# Fitting a minibinder to a Miltoncostaea nitroreductase/quinone reductase family protein

The binder covers a patch of loops, strands and helices on this target, where aromatic and aliphatic side chains lie among charged residues and exposed backbone.

Target sequence: MGMDFTGWNRAVIEEFRANGGHVEEFATRPLVILHSVGAKSGKERLNPLMHLKEDGAIVVFASRAGEDAHPDWYYNVKANPEVEVELGDRTVRGRAEEVTGDERDRIWEEMKTKYPQFAEYEAATSRVIPVVRIHLQG

Starting binder, 67 residues: MNKEEKKVLRLFKKALKAALKMSKHFKSKKEYEKFMLEMFEAFKKGNAKKLQELYEKLAFYMLEMQQ

The two are predicted to dock like this:
């Protein structure tokens, strides 16, 4: 499957859903699908995201490849923290909460250690990349 | 060509095609050239794991740009 900016997000979501959360192009980068409410449109938005697992929660990162603006999904969850998350084998409700301070820094260091590409994203911008915990409500 | 060499060649072609399509999305010509050199070195060494990592890096970058 060749890369194509048009429809890449949709193609990833389709493969995720068809294969229980497994996407060949991201074999070493586990994804979830975040469902949020568009802050301006009020419509459902779907974003495949890398994450870290915690007991009863996941952590996602508003990295947007190191661009100078936060991703739209970040603003969406700030406006409406009640979300849904596709984990691959199930879809669960969740509540988003931005992580700040020393706890944010600890998690961010863990992410950069595990996936050095995130250090490249950090270096590409003066923006402090938000760290968002989603408390899963099963 | 044996099974491992076929895998390495397949991954190299996949990563090369992706890098060429995304050439204008690298932050600079220097970063593009660095990526290409890493890819060729991984191919020369028969390092399928590194080629997969390099491909996934581009694939994830493209996903992130859609957020």
């Amino acid at each position: 499957m060749g890369m194509d900016f048009t429809g890449w997000n949709r193609a990833v979501i389709e493969e995720f859903r068809a294969n229980g959360g497994h996407v060949e192009e991201f074999a070493t980068r586990p994804l979830v699908i975040l469902h949020s409410v568009g802050a301006k449109s009020g419509k459902e938005r779907l974003n495949p995201l890398m994450h870290l697992k915690e007991d009863g929660a996941i952590v996602v990162f508003a990295s947007r490849a190191g661009e100078d603006a936060h991703p739209d999904w970040y603003y969406n969850v700030k406006a409406n923290p009640e979300v849904e998350v596709e984990l691959g084998d199930r879809t669960v409700r969740g509540r988003a909460e931005e992580v700040t301070g020393d706890e944010r820094d600890r998690i961010w260091e863990e992410m950069k250690t595990k996936y050095p590409q995130f250090a490249e994203y950090e270096a590409a911008t003066s923006r402090v990349i938000p760290v968002v915990r989603i408390h899963l409500q099963g | 060509m044996n099974k491992e060499e076929k895998k390495v060649l397949r991954l190299f072609k996949k990563a090369l095609k992706a890098a060429l399509k995304m050439s204008k999305h690298f932050k600079s010509k220097k970063e593009y050239e660095k990526f290409m050199l890493e890819m060729f070195e991984a191919f020369k060494k028969g390092n399928a794991k590194k080629l997969q990592e390099l491909y996934e890096k581009l694939a994830f970058y493209m996903l992130e740009m859609q957020q």

All structures and binding outcomes here are computed predictions, not measurements.

The binder's third helix makes most of the contacts, meeting target W8, F26, R29 and the S63–A65 loop. Each trial alters the best design so far, the incumbent, and replacements carry forward only when they improve on it. Residues belong to the binder unless identified as the target's.

## Trial 1: K13R, F60V, L63M

In helix 3, F60 touches target F26, R29, M50, F118 and Y121, while L63 meets target W8, N9, V12, F26 and P48. K13, in helix 1, has no steady contact. Together the replacements are predicted to help binding, and this variant becomes the incumbent.

V60 rests on target F26, M50 and Q117. M63 gives up target W8 and V12 but reaches the target's strand residues L31 and L49. Flexible methionine may fit this hydrophobic patch better, though no replacement is tested alone.

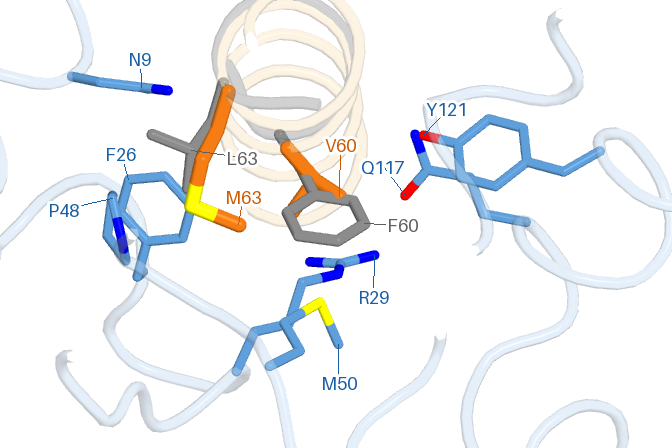
L63M and F60V, old side chains gray and new orange, with target N9, F26, P48 and M50 in blue. In every panel, a dashed line is a polar contact in that particular model; the discussion ignores those that don't recur across predictions.

## Trial 2: K21E, Q52M, Y55E, E64Q

K21 grazes target M3, and Q52 target E24. Y55 touches target M3 and hydrogen-bonds to target E25, while E64 bonds to target S63 and the adjoining backbone. The computed result is a regression from the incumbent.

Q64 keeps those bonds, but E55 loses its packing and sits near target E25. Repulsion there, or neutralizing position 64, could be responsible.

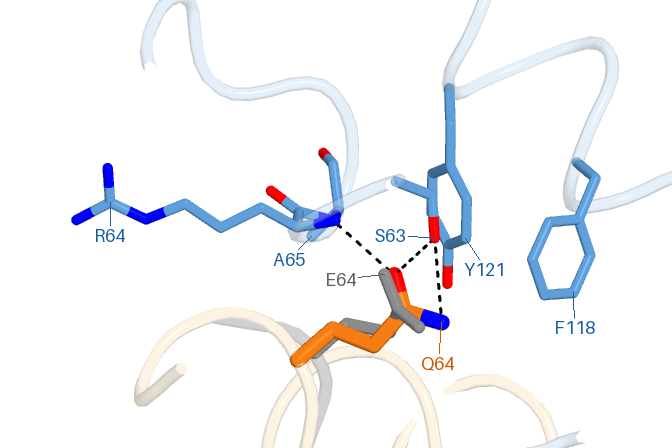
E64Q beside target S63, R64, A65 and Y121.

## Trial 3: E31I, E53I, K57D, M65L

E31, in helix 2, has no steady contact, and E53 grazes target R29. K57 forms a salt bridge with target E120, and M65 touches target F5. The variant is expected to associate more readily and becomes the incumbent.

D57 now pairs with target R29, while K34 takes over target E120. L65 covers target F5, A65 and E67. Better charge pairing and added packing may both contribute.

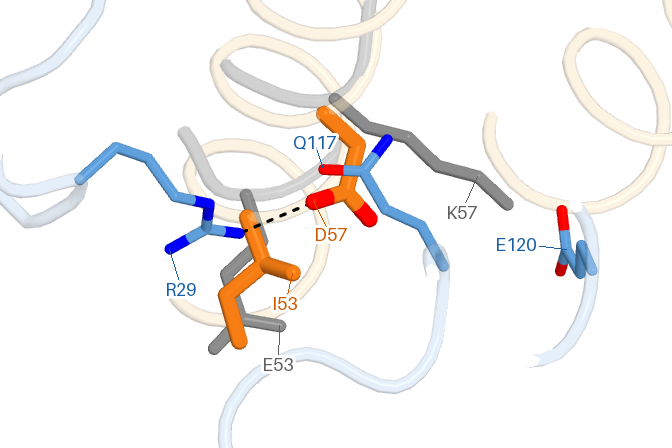
K57D and E53I with target R29, Q117 and E120.

## Trial 4: L20K, K21Q, M62K

L20 has no regular partner, K21 touches target D4, and M62 lies against target F5 and W8. In the prediction, the set seems binding-neutral, so the incumbent stays.

K62 retains both aromatic partners, probably through its hydrocarbon stem. A18 and M22 lose target M3 without evident net cost.

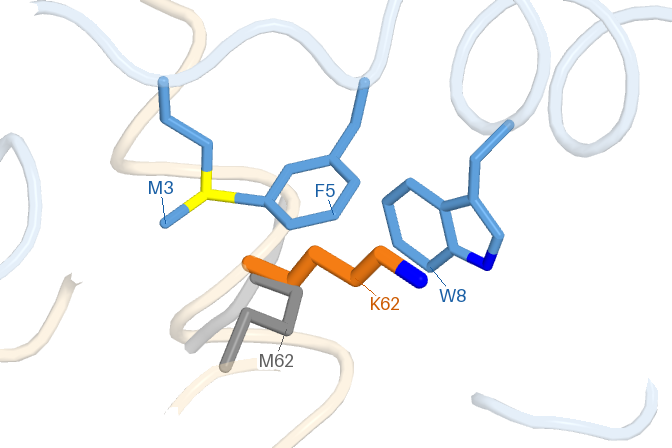
M62K with target M3, F5 and W8.

## Trial 5: V8A, Y55F, M62K

V8 lies off the interface in helix 1, Y55 touches target M3 and E25, and M62 meets target F5 and W8. Modelled binding falls below the incumbent's.

F55 keeps only target E25. Since M62K is tolerated in the previous combination, suspicion falls on the missing tyrosine hydroxyl or on an internal effect of V8A.

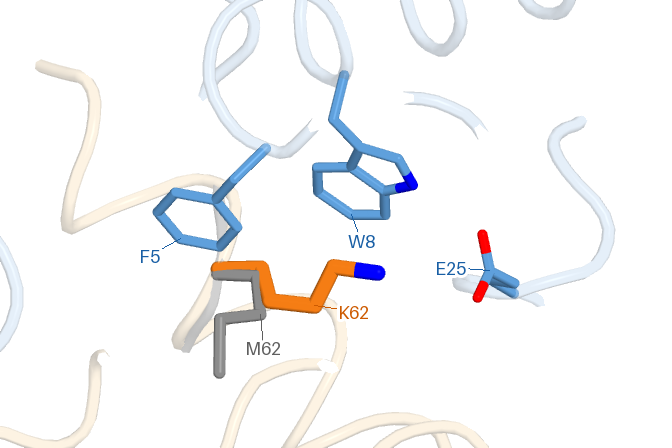
M62K with target F5, W8 and E25.

## Trial 6: D57N, M63E, E64F

D57 pairs with target R29, M63 occupies the hydrophobic patch, and E64 bonds to the target's S63–A65 loop. The variant is predicted to associate far less readily than the incumbent.

No reliable bound arrangement emerges. Burying a charge at 63 and removing hydrogen-bond acceptors at 64 are plausible causes on chemical grounds alone.

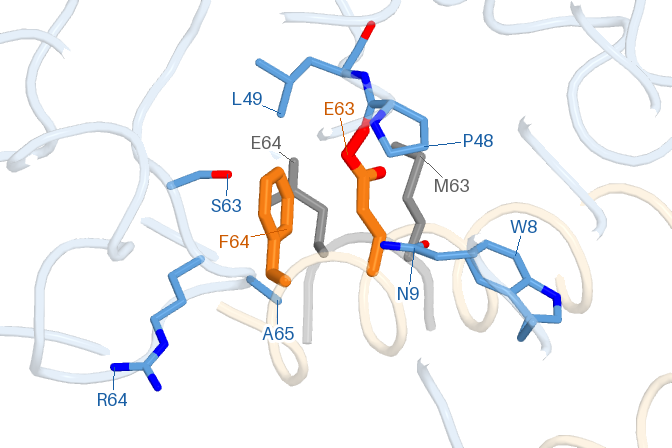
M63E and E64F with target P48, L49, S63 and R64.

## Trial 7: M22L, I53F, Q67D

M22 touches target M3, and I53 grazes target R29. The terminal Q67 hydrogen-bonds to target N47 and the backbone of target P48 and D72. These replacements are predicted to hurt binding.

L22 and F53 gain packing, but D67 loses target N47 and P48 and brings negative charge close to target D72, which may outweigh those gains.

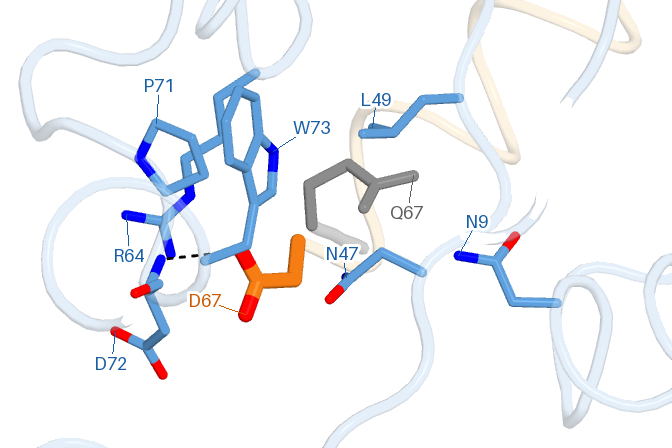
Q67D among target N47, L49, P71 and D72.

## Trial 8: L11Y, H25G, Y55F

In helix 1, L11 has no steady contact and H25 touches target F5. Y55 meets target M3 and E25. The calculation puts this variant behind the incumbent.

G25 loses its contact, and F55 again loses target M3. Either could matter, and glycine may also loosen the helix.

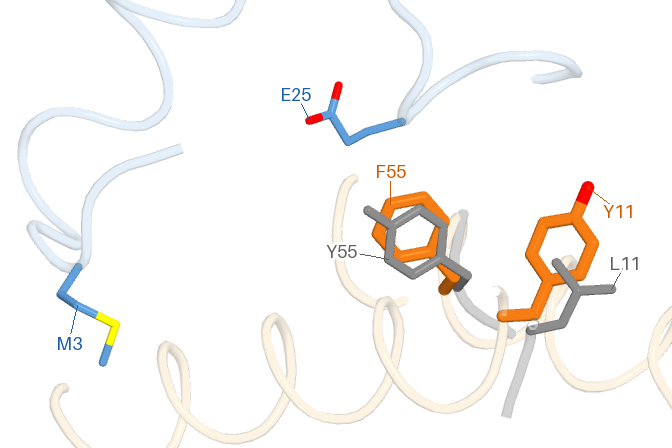
Y55F and L11Y with target M3 and E25.

## Trial 9: M22Q, I53F, Y55H, L58F

M22, Y55 and L58 all touch target M3, while I53 grazes target R29. Predicted association is far poorer than the incumbent's.

Q22 and H55 make only glancing contacts, F58 shifts to target W8, and F53 rests on target R29. Dismantling the nonpolar cluster around target M3 is a likely cost.

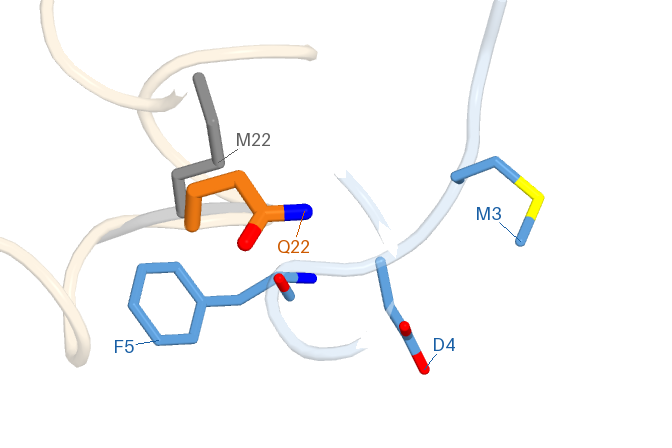
M22Q beside target M3, D4 and F5.

## Trial 10: I53M, E56W, E64K, Q66M

I53 grazes target R29, with which E56 forms a salt bridge. E56, E64 and Q66 hydrogen-bond to target T28, S63 and F5, respectively. The set is predicted to hurt binding severely.

The binder cannot be placed with confidence. Losing both glutamates is a reasonable explanation, as neither tryptophan nor lysine can accept their hydrogen bonds.

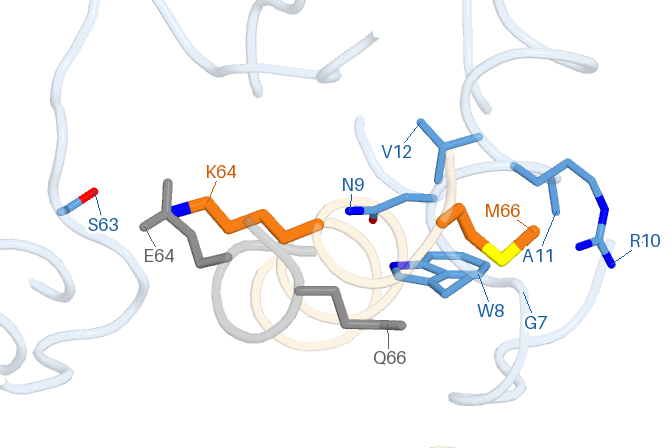
E64K and Q66M laid onto the earlier design's pose, near target W8, N9 and S63.

## Trial 11: K21E, H25A, E56R, Q66N

K21 touches target D4, H25 and Q66 meet target F5, and E56 engages target A27, T28 and R29. The computed outcome is a large regression.

A25 and N66 keep target F5, but R56 only lies against target E25, and E21 approaches the like charge of target D4. The charge reversals are the likeliest causes.

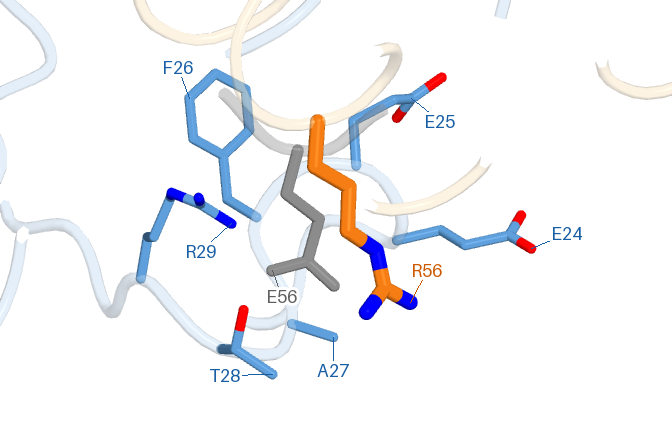
E56R beside target E25, T28 and R29.

## Trial 12: H25D, Y55F, Q66S

H25 and Q66 touch target F5, and Y55 spans target M3 and E25. This variant is expected to associate much less readily.

D25 moves to target M3, which A18, F55 and L58 all lose. S66 adds a bond to the backbone of target T6, apparently too little to offset the disturbed packing.

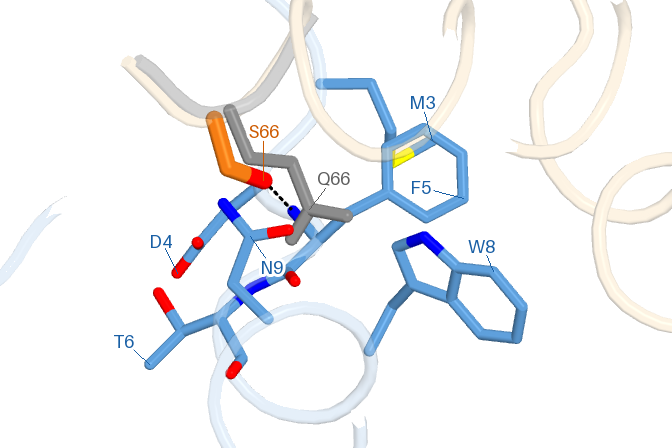
Q66S with target F5, T6 and N9.

## Trial 13: K34F, D57E, L58S

K34, in helix 2, pairs with target E120, D57 pairs with target R29, and L58 touches target M3. Modelled binding suffers greatly.

E57 preserves the aspartate's contacts, whereas F34 and S58 have no steady partners. This points toward the lost salt bridge at 34 or lost hydrophobic bulk at 58.

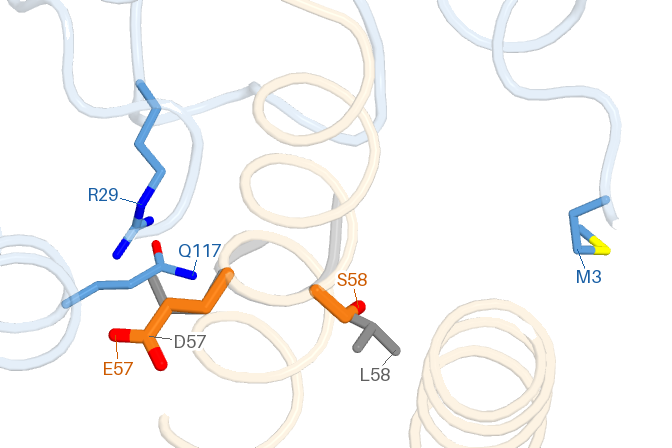
D57E and L58S with target M3, R29 and Q117.

## Trial 14: H25M, K27Y, E56W, E64Q

H25 touches target F5, and the loop residue K27 pairs with target E67. E56 holds target T28 and R29, and E64 the target's S63–A65 loop. The prediction falls far short of the incumbent.

M25 and Q64 retain their contacts. Y27 disengages, and W56 packs without polar bonds, so the missing salt bridges probably contribute.

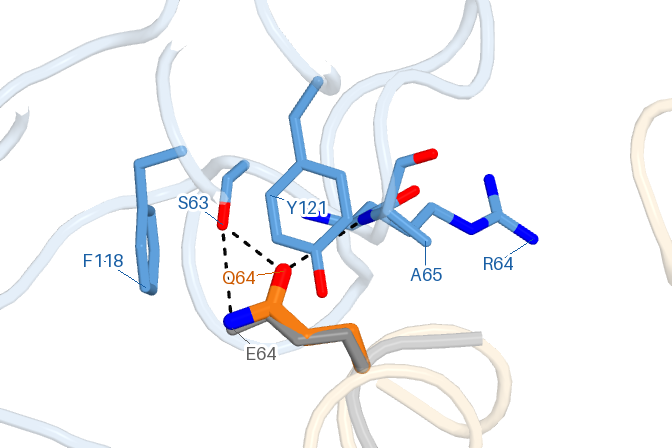
E64Q with target S63, R64, A65 and F118.

## Trial 15: K21I, E56K, L58V, L65P

K21 touches target D4, E56 pairs with target R29, L58 meets target M3, and L65 covers target F5, A65 and E67. Association is predicted to be far less favorable.

The bound geometry is uncertain. Proline may distort helix 3, and K56 would put positive charge near target R29.

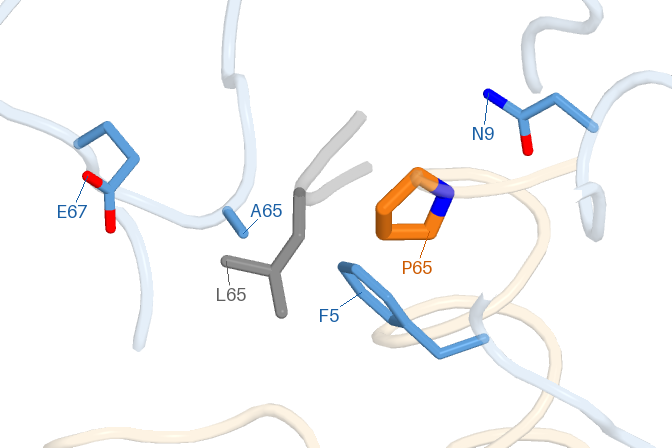
L65P laid onto the earlier design's pose, with target F5, A65 and E67.

## Trial 16: V60A, Q66S, Q67A

V60 sits among target F26, R29, M50, Q117 and F118. Q66 bonds to target F5, and Q67 to target N47, P48 and D72. The replacements sharply reduce predicted binding.

A60 only skims its neighbors, S66 switches its bond to target N9, and A67 keeps just the backbone bond to target D72. The shorter side chains seem to leave the site underfilled.

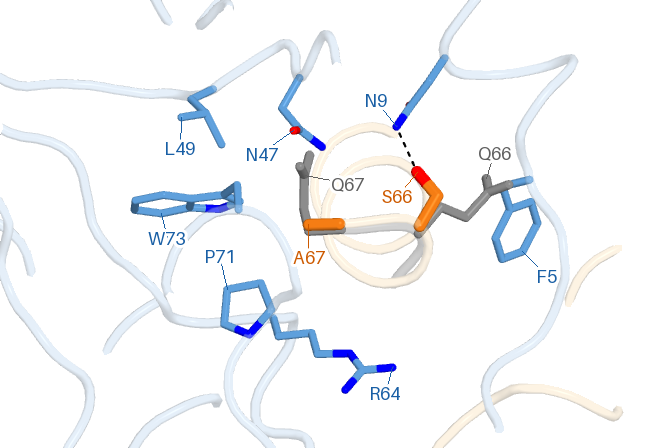
Q67A and Q66S with target F5, N9, N47 and L49.

## Trial 17: K21R, M22L, Y55F, M63L

K21 touches target D4, M22 and Y55 meet target M3, and M63 reaches the target's strands. The modelled result is a large step down.

Packing on target M3 thins, and L63 retains only target F26 and P48. Leucine's shorter reach is consistent with trial 1, but the accompanying replacements prevent a clean attribution.

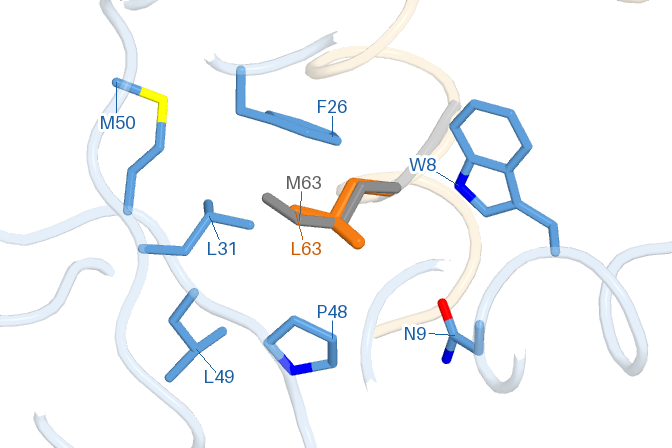
M63L among target F26, L31, P48 and L49.

## Trial 18: K27A, I53Q, M63Q, Q66Y

K27 pairs with target E67, I53 grazes target R29, M63 fills the hydrophobic patch, and Q66 bonds to the backbone of target F5. The variant is expected to associate far less readily.

Q63 hydrogen-bonds to target W8 and N9 but leaves target L31 and L49. A27 loses the salt bridge and Y66 the hydrogen bond. The new bonds apparently cannot repay these losses.

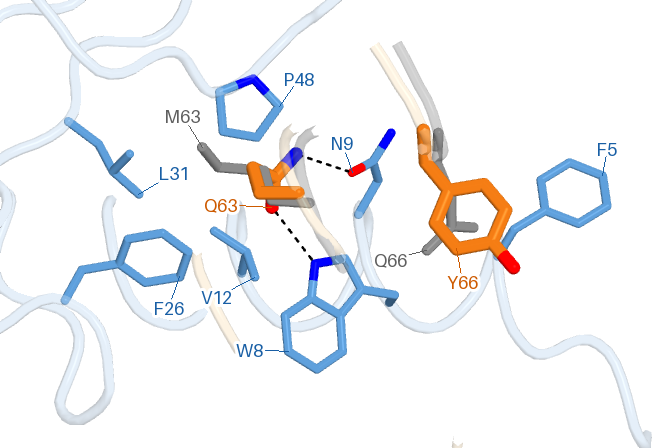
M63Q and Q66Y with target F5, W8, N9 and L31.

## Trial 19: A18F, Y55F, V60L, Y61F

A18 and Y55 touch target M3, V60 occupies the site around target M50, and Y61 meets target A65 and Y121. The set is predicted to hurt binding greatly.

F18 adds target W8, but F55 loses target M3, L60 loses target R29 and Q117, and F61 loses target Y121. Shape and hydroxyl groups may matter more here than added hydrophobicity.

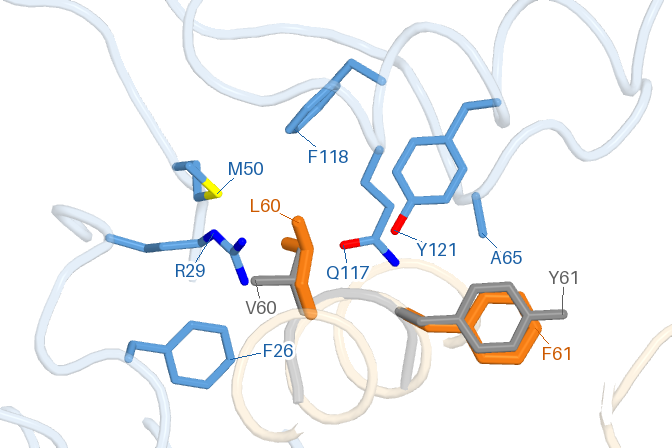
V60L and Y61F with target F26, M50, Q117 and Y121.

## The resulting design

The best design comes from trial 3. It carries K13R, E31I, E53I, K57D, F60V, L63M and M65L, has a confidently modelled interface, and is predicted to bind far better than the start.

Final sequence: MNKEEKKVLRLFRKALKAALKMSKHFKSKKIYEKFMLEMFEAFKKGNAKKLQILYEDLAVYMMELQQ

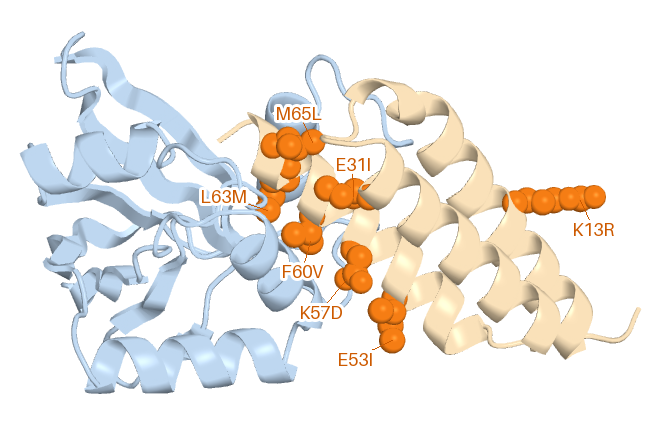
The whole final complex, target pale blue and binder pale orange, with side chains that differ from the start as orange spheres.

## What this target wants

The predictions favor an interface carried by helix 3, although grouped replacements make each positional preference an inference. Nonpolar side chains need the appropriate shape: valine at 60 against target F26 and M50, methionine at 63 reaching target L31 and L49, and leucine at 65 beside target F5. Y55 and L58 cover target M3, and every variant that replaces Y55 fares worse. Position 62 appears to accept lysine as well as methionine.

The favored polar groups are acids at 56 and 57 facing target R29, glutamate at 64 for the target's S63–A65 loop, and hydrogen-bonding glutamines at 66 and 67. Lysines at 27 and 34 complement target E67 and E120.

The predictions disfavor basic or aromatic residues at 56 and 64, polar residues at 58 and 63, alanine at 60 and 67, and proline within helix 3. They also argue against acids at 21, 55 and 67, which face the target's own D4, E25 and D72.